Reshaping a nanobody against an IS66 zinc-finger binding domain

The target, an IS66 transposase zinc-finger binding domain-containing protein from Alphaproteobacteria: MAANYNRPKPIDPIWYRQGCYLRIYCACGRRVVAPLGDFARSRRISFDTRIYELIARLRCSQCRRKPYADVSRNRSGN

The starting nanobody: EVQLVESGGGLVQAGGSLRLSCVASGITLSNNILAWYRQPPGNERDWVATIRNSETAYADSVKGRFTVSRDNAKNTLYLQMNSLEPEDTATYYCWDHNNSIWGQGTLVTVSS

Computed backbone of the complex, before any changes:
Amino acid sequence: MAANYNRPKPIDPIWYRQGCYLRIYCACGRRVVAPLGDFARSRRISFDTRIYELIARLRCSQCRRKPYADVSRNRSGN
Amino acid sequence: EVQLVESGGGLVQAGGSLRLSCVASGITLSNNILAWYRQPPGNERDWVATIRNSETAYADSVKGRFTVSRDNAKNTLYLQMNSLEPEDTATYYCWDHNNSIWGQGTLVTVSS
Repeated sequence: MAANYNRPKPIDPIWYRQGCYLRIYCACGRRVVAPLGDFARSRRISFDTRIYELIARLRCSQCRRKPYADVSRNRSGN
Repeated sequence: EVQLVESGGGLVQAGGSLRLSCVASGITLSNNILAWYRQPPGNERDWVATIRNSETAYADSVKGRFTVSRDNAKNTLYLQMNSLEPEDTATYYCWDHNNSIWGQGTLVTVSS
């Protein structure tokens, strides 16, 4: 992992990015924005899981489609 | 019995330092993913720092000022807090991911 990057990367494990925000947007209009650590803890996801692995598993509970999702340093997307 | 007990909080002037301790009993902290969180008065609990083996991570707001460490022989997690600011005022909690357990917290108050 490059030491000079502040932005979360898909290969980062959850434990390294607990304070970042998981942002989930579905075509049906459903939105979830939550601290990554809180989300993973509530779902009993191992903190060694990489961000891309977590995102690949996401499905919208409302419409069952694969949502758009990312992890950012703050709630608004940076 | 299984518990995490934080200590070392108190009142300190801005610019000062404190070292927090989190002593585990009934579980072993070695090889665990351990973290410090803090809850400012009237606000949500925020992540501060994590240690996993020899690897560490810090929230942007504390990077360069706080250092997380672990002493496996004493079964204790530490948080060294330097250059404290009034915005660091919070109850500080330790958390062990592997055992899904929180400590009860220790209050840090930083006055200007």

The site includes the target's helical residues Trp15, Tyr16 and Arg41 and loop residues Gln18, Phe47, Asp48 and Arg75. The nanobody meets it with all three CDR loops and part of its framework. Numbering runs sequentially along each chain, without an antibody scheme.

All structures and binding effects here are computed estimates, not measurements. Each candidate is built on, and compared with, the best design so far, called the template. Substitutions are always in the binder.

Does p.Glu55Trp/p.Trp95Tyr retain, exceed or fall short of the template's binding? Prediction: it falls far short. In the template, Glu55 in CDR2 rests against the target's Trp15, and Trp95 in CDR3 against its Arg41 and Phe47. The candidate has no reliable docked structure, so neither new aromatic ring can be singled out.

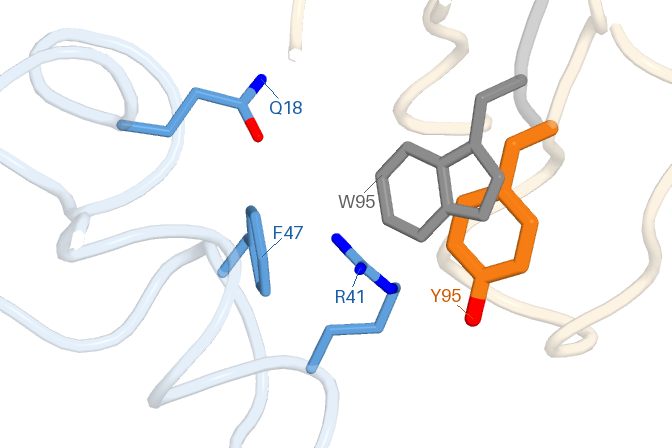
p.Trp95Tyr near the target's Gln18, Arg41 and Phe47, with the old side chain gray, the new one orange and target residues blue. The close-ups each come from a single predicted structure, whose polar contacts are dashed; the description keeps to bonds found in a majority of the models.

Would p.Ile33Leu/p.Glu55Pro disrupt binding? Prediction: yes, severely. Ile33 in CDR1 lies against the target's Trp15 and Phe47. Leucine branches differently, while proline constrains the CDR2 backbone. Either might disturb the fit around Trp15, but no convincing complex emerges.

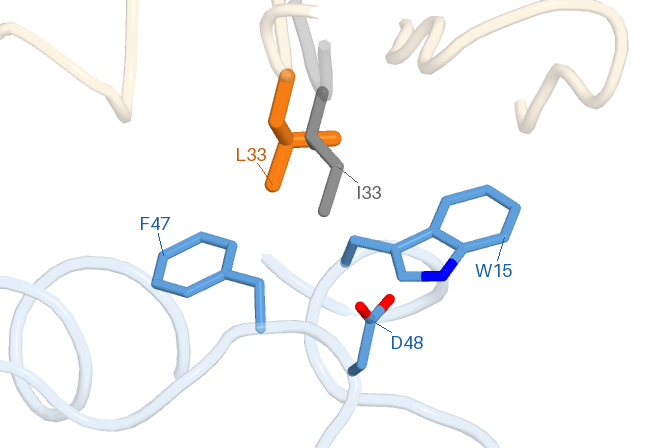
p.Ile33Leu beside the target's Trp15, Phe47 and Asp48.

True or false: p.Glu55Met/p.His97Leu makes a weaker binder? Prediction: true, much weaker, with no settled placement. His97 in CDR3 contacts the target's Ser46 and Phe47 and hydrogen-bonds to the Phe47 backbone. A leucine side chain cannot make that bond, which may outweigh anything methionine offers against Trp15.

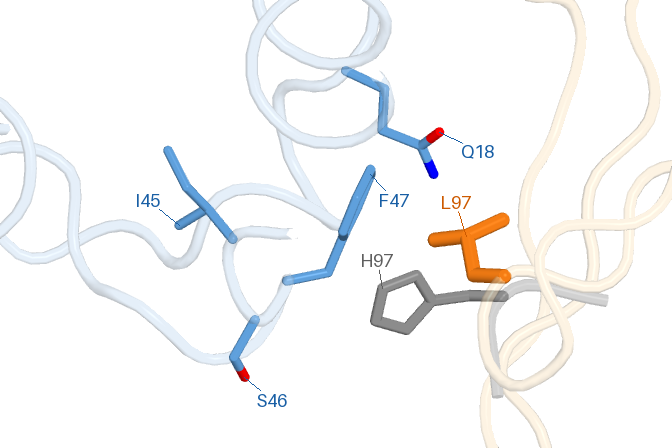
p.His97Leu with the target's Gln18, Ile45, Ser46 and Phe47.

Is it correct that p.Asn53Ser/p.Thr56Pro outperforms the template? Prediction: incorrect, it underperforms badly and docks unreliably. Asn53 has no consistent target contact, and Thr56 only grazes the target's Trp15 and Tyr16. Lost contacts explain little, though proline may distort CDR2.

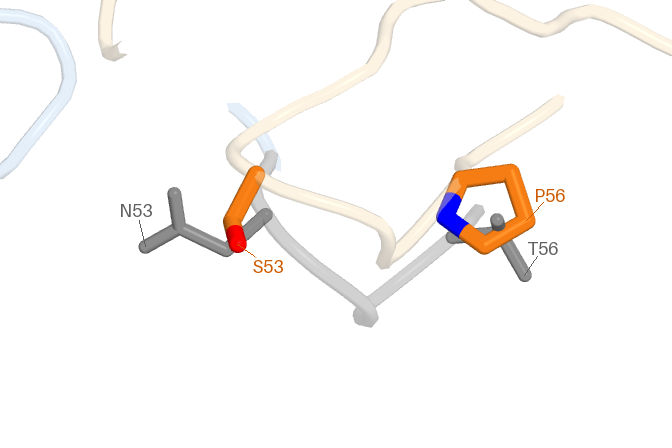
p.Thr56Pro and p.Asn53Ser, with no target residue close enough to draw.

Would p.Arg52Ser/p.Glu55Asp hurt how the binder sticks? Prediction: yes, a great deal. Arg52 in CDR2 lies along the target's Trp15 and forms a salt bridge with its Asp48. Serine has neither the reach nor the charge, and aspartate offers Trp15 less surface than glutamate. Both could contribute to the failure to find a clear binding mode.

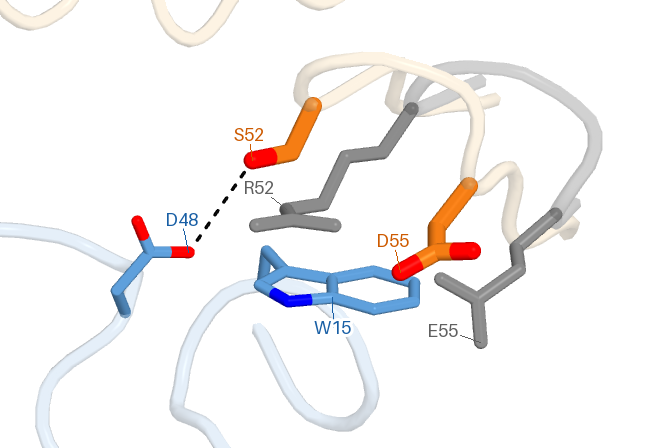
p.Arg52Ser and p.Glu55Asp near the target's Trp15 and Asp48.

Is the p.Arg52Lys/p.Ala57Tyr variant a weaker or stronger partner? Prediction: far weaker, with its position unresolved. Lysine preserves the positive charge facing the target's Asp48. Tyrosine is the more drastic change, since it may not fit where little Ala57 in CDR2 sits against the target's Tyr16.

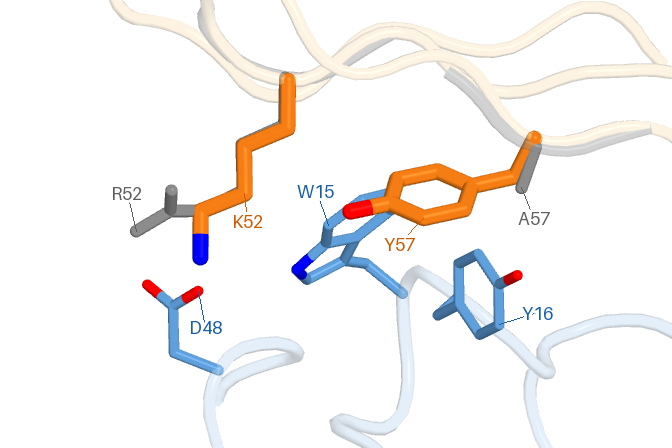
p.Ala57Tyr and p.Arg52Lys laid onto the earlier design's pose, with the target's Trp15, Tyr16 and Asp48.

Does p.Ala35Arg/p.Arg52Asn match, beat or trail the template's binding? Prediction: it trails by a wide margin. Ala35 in CDR1 just brushes the target's Gln18, where arginine might be crowded, and neutral asparagine cannot replace the salt bridge to Asp48. Without a trustworthy structure, both remain suspects.

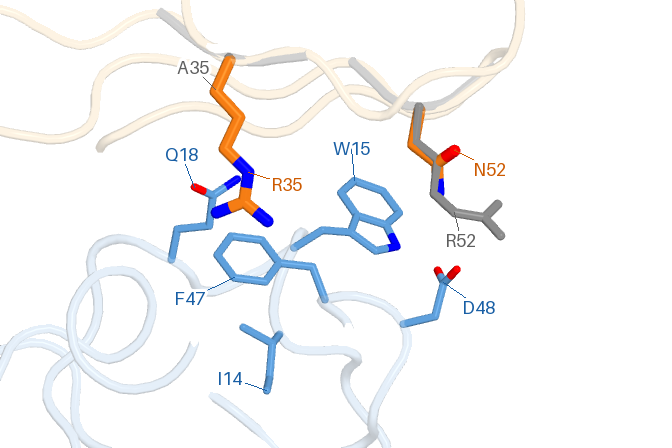
p.Ala35Arg and p.Arg52Asn laid onto the earlier design's pose, with the target's Ile14, Trp15, Gln18, Phe47 and Asp48.

Would p.Thr50Ile/p.Thr56Gly disrupt binding? Prediction: yes, heavily, leaving no dependable complex. Thr50 in CDR2 touches the target's Trp15 and hydrogen-bonds to its Gln18. Isoleucine lacks threonine's hydroxyl, and glycine at 56 may loosen the loop.

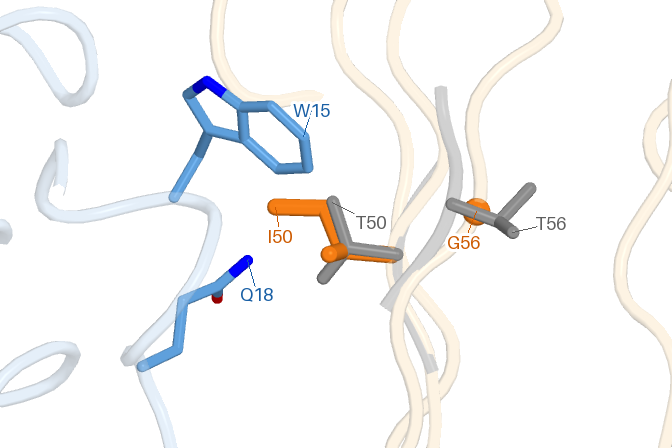
p.Thr50Ile and p.Thr56Gly laid onto the earlier design's pose, with the target's Trp15 and Gln18.

True or false: p.Arg52Lys/p.Ser100Asn weakens binding? Prediction: false, it strengthens it. Lys52 keeps both of arginine's roles, lying against the target's Trp15 and pairing with its Asp48. In CDR3, Ser100 has no regular contact, and Asn100 merely skims the target's Arg44. The contacts do not explain the gain, but lysine is evidently tolerated, which casts suspicion on Tyr57 in the earlier pairing. This candidate becomes the template.

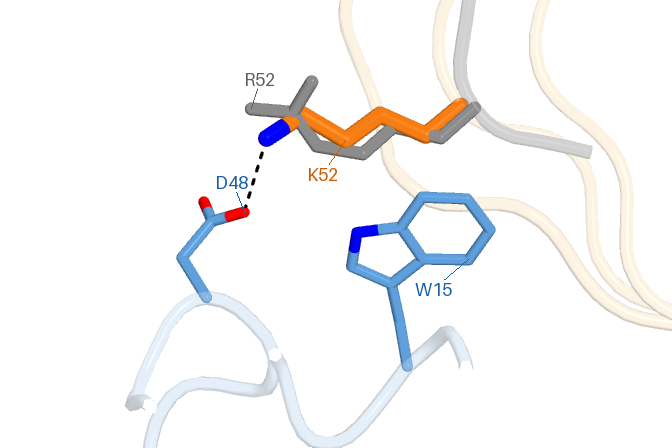
p.Arg52Lys beside the target's Trp15 and Asp48.

Is it correct that p.Trp95Glu/p.His97Gln outperforms the template? Prediction: correct, it does. Glu95 trades tryptophan's packing against the target's Arg41 and Phe47 for a salt bridge with Arg41. Gln97 gives up the Ser46 contact and the backbone bond to Phe47, but still leans on Phe47 and hydrogen-bonds to the target's Gln18. The binder's Tyr37 also gains packing against Gln18. These polar partners plausibly suit the patch better, though the credit belongs to the pair. Both substitutions join the template.

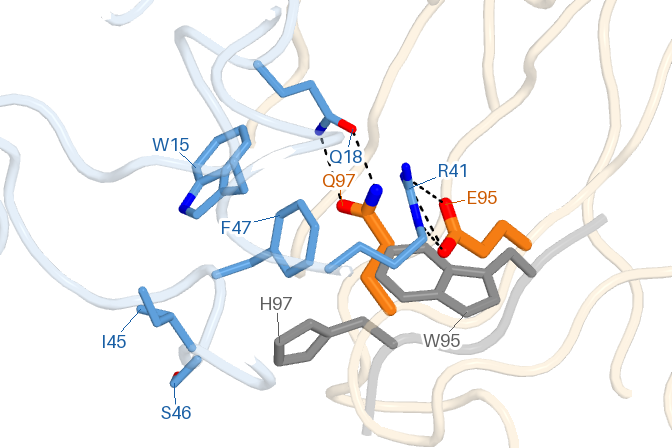
p.His97Gln and p.Trp95Glu among the target's Trp15, Gln18, Arg41, Ile45, Ser46 and Phe47.

Would p.Ile33Ser/p.Thr56Val hurt the binder's grip? Prediction: no, likely no real effect. Ser33 loses isoleucine's contact with the target's Phe47 and scarcely reaches Trp15, while Val56 stays peripheral, near the target's Tyr16. The packing at 33 may be dispensable, unless valine compensates in a way the contacts do not show. The template keeps Ile33 and Thr56.

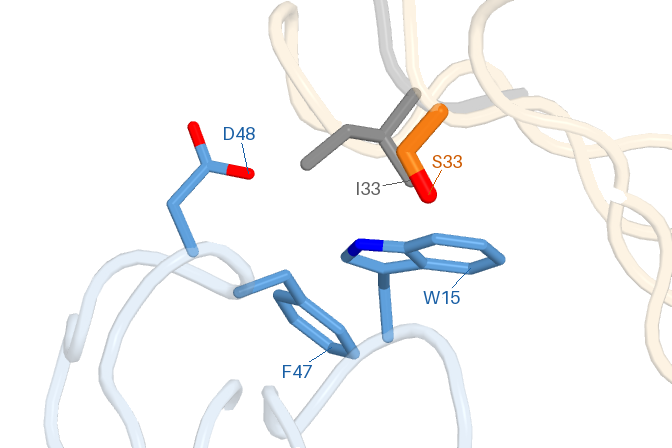
p.Ile33Ser near the target's Trp15, Phe47 and Asp48.

Is the p.Glu55Leu/p.Thr56Phe variant a weaker or stronger partner? Prediction: stronger, it appears. Leu55 rests on the target's Trp15 as glutamate did, but presents a nonpolar surface to the ring. Phe56 only brushes the target's Tyr16. Leucine is a plausible contributor, yet it is not isolated, and other nonpolar residues at 55 fare poorly in other pairings. This candidate is the new template.

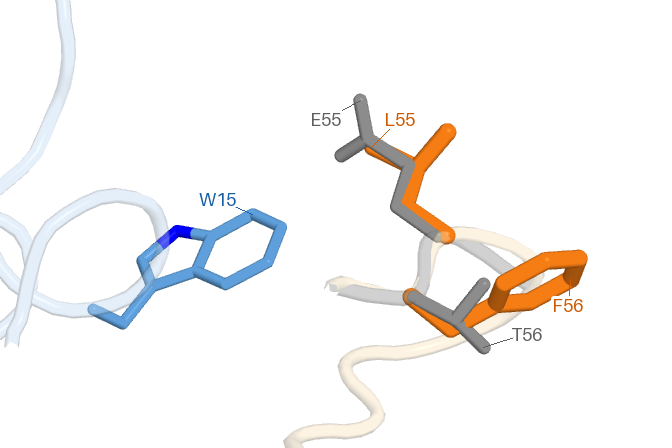
p.Glu55Leu and p.Thr56Phe with the target's Trp15.

Does p.Ala57Tyr/p.Gln97Asp retain, exceed or fall short of the template's binding? Prediction: it falls far short. The nanobody docks differently. Tyr57 meets the target's Ile11, Arg50 and Tyr52 instead of Tyr16, and Asp97 leaves Gln18 and Phe47 for a salt bridge with the target's Lys9. A bulky residue at 57 may obstruct the original arrangement, and the new contacts apparently do not compensate.

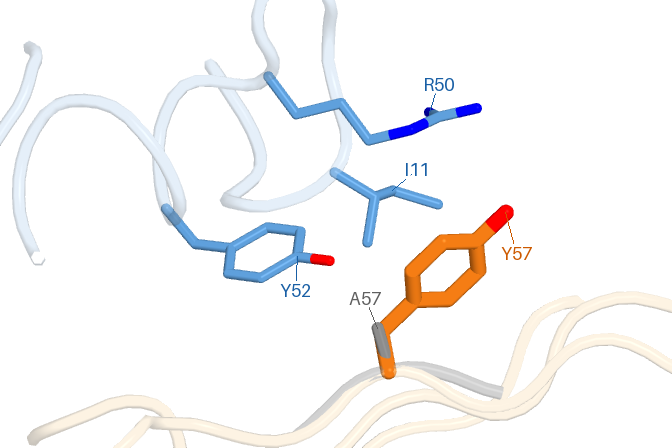
p.Ala57Tyr with the target's Ile11, Arg50 and Tyr52, the old binder laid onto the new pose.

Would p.Ile33Tyr/p.Leu55Ala disrupt binding? Prediction: yes, substantially. Tyr33 keeps contact with the target's Trp15 but leaves Phe47 to touch and hydrogen-bond with Asp48, and the binder's Lys52 loses its salt bridge to that residue. Tyrosine may be competing with lysine for the same partner. Ala55 still touches Trp15, though with less surface to offer.

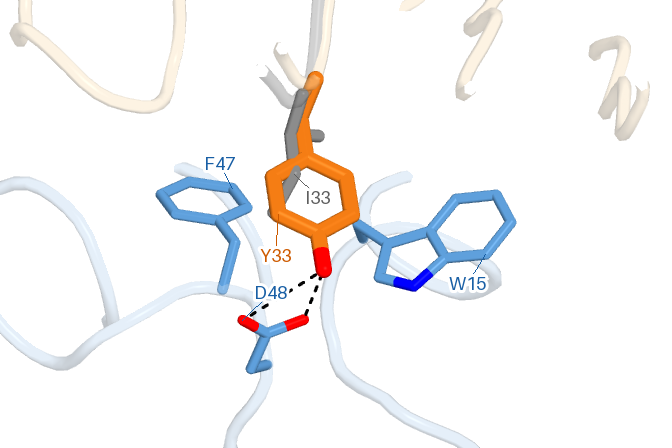
p.Ile33Tyr beside the target's Trp15, Phe47 and Asp48.

True or false: p.Glu95Trp/p.Gln97His makes a weaker binder? Prediction: true, much weaker. This reversion restores the original CDR3 contacts with the target's Arg41, Ser46 and Phe47. It costs the Arg41 salt bridge, the hydrogen bond from 97 to Gln18, and the packing of the binder's Tyr37 against Gln18. That supports the Glu95 and Gln97 pair in a second background, without separating the two.

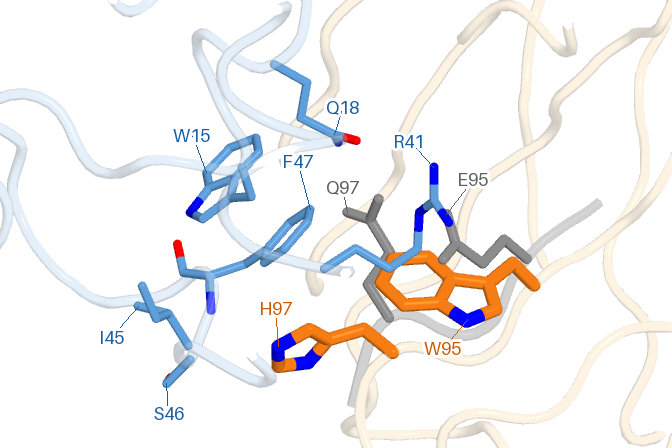
p.Gln97His and p.Glu95Trp among the target's Trp15, Gln18, Arg41, Ile45, Ser46 and Phe47.

Is it correct that p.Ala57Met/p.Asn100Gly outperforms the template? Prediction: incorrect, it does far worse, with no credible docking. Asn100 makes no lasting contact in this template, although glycine could alter CDR3's flexibility. Methionine, like tyrosine, may be too large for the space against the target's Tyr16.

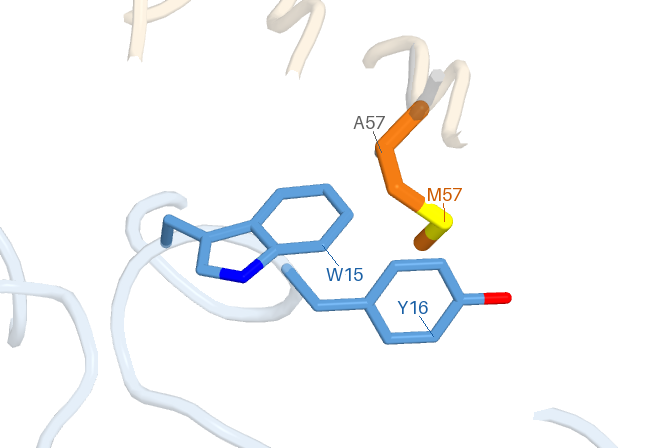
p.Ala57Met laid onto the earlier design's pose, with the target's Trp15 and Tyr16.

Would p.Thr50Tyr/p.Phe56Lys hurt how the binder sticks? Prediction: yes, badly, and the placement becomes uncertain. Tyrosine has a hydroxyl, but holds it much farther out than threonine does, so it may crowd the target's Trp15 and miss Gln18. Lysine also adds a charge at the edge, near the target's Tyr16.

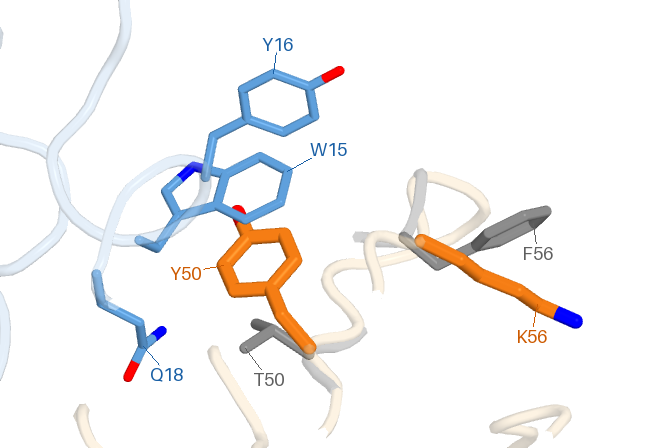
p.Thr50Tyr and p.Phe56Lys laid onto the earlier design's pose, with the target's Trp15, Tyr16 and Gln18.

Is the p.Leu55Tyr/p.Gln97Trp variant a weaker or stronger partner? Prediction: much weaker, it appears, with no well-defined complex. Large rings replace leucine against the target's Trp15 and glutamine between its Gln18 and Phe47. Tryptophan is unlikely to reproduce glutamine's hydrogen bond, and either ring could be too bulky.

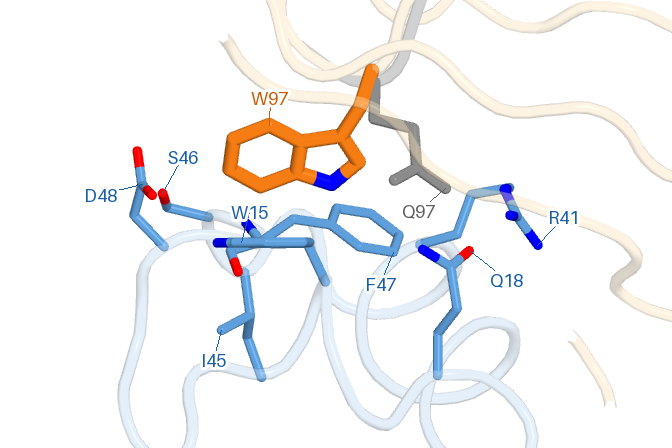
p.Gln97Trp laid onto the earlier design's pose, with the target's Trp15, Gln18, Arg41, Ile45, Ser46, Phe47 and Asp48.

The best design overall is p.Arg52Lys/p.Glu55Leu/p.Thr56Phe/p.Trp95Glu/p.His97Gln/p.Ser100Asn. It is predicted to bind far better than the starting nanobody, through a confidently modelled interface.

Its sequence: EVQLVESGGGLVQAGGSLRLSCVASGITLSNNILAWYRQPPGNERDWVATIKNSLFAYADSVKGRFTVSRDNAKNTLYLQMNSLEPEDTATYYCEDQNNNIWGQGTLVTVSS

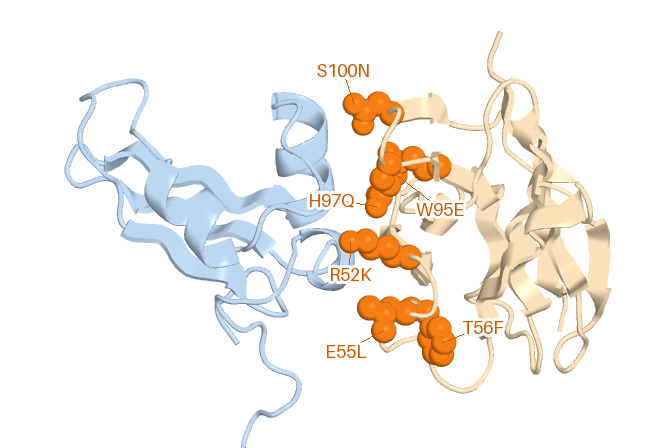
The whole final complex, with the target pale blue, the binder pale orange and side chains that differ from the start as orange spheres.

The predictions favor a binder that surrounds the target's Trp15 with nonpolar surface and supplies partners for the polar residues nearby. In CDR2, that means small, hydrogen-bonding Thr50 for the target's Gln18, a long positive side chain at 52 for its Asp48, leucine at 55 against Trp15, and tiny Ala57 against Tyr16. Phe56 accompanies Leu55 but makes little contact. In CDR3, they favor acidic Glu95 facing the target's Arg41, together with Gln97 linking Gln18 and Phe47. Ile33 covers Trp15 and Phe47, although serine appears tolerable there.

The framework contributes too, though these positions are never varied. The binder's Tyr37 hydrogen-bonds to the target's Gln18 and Arg41, Trp47 lies against Gln18 and Gly19, Trp102 meets Arg41, and Glu44 pairs with Arg75. The binder's Arg45 sits near the target's Arg41, a possible repulsion that remains untested.

Since every candidate changes two residues, the warnings are inferences. The predictions argue against extra bulk at 50 or 57, large aromatic rings at 55, 95 or 97, proline in CDR2, and anything that breaks the salt bridge from position 52 to the target's Asp48.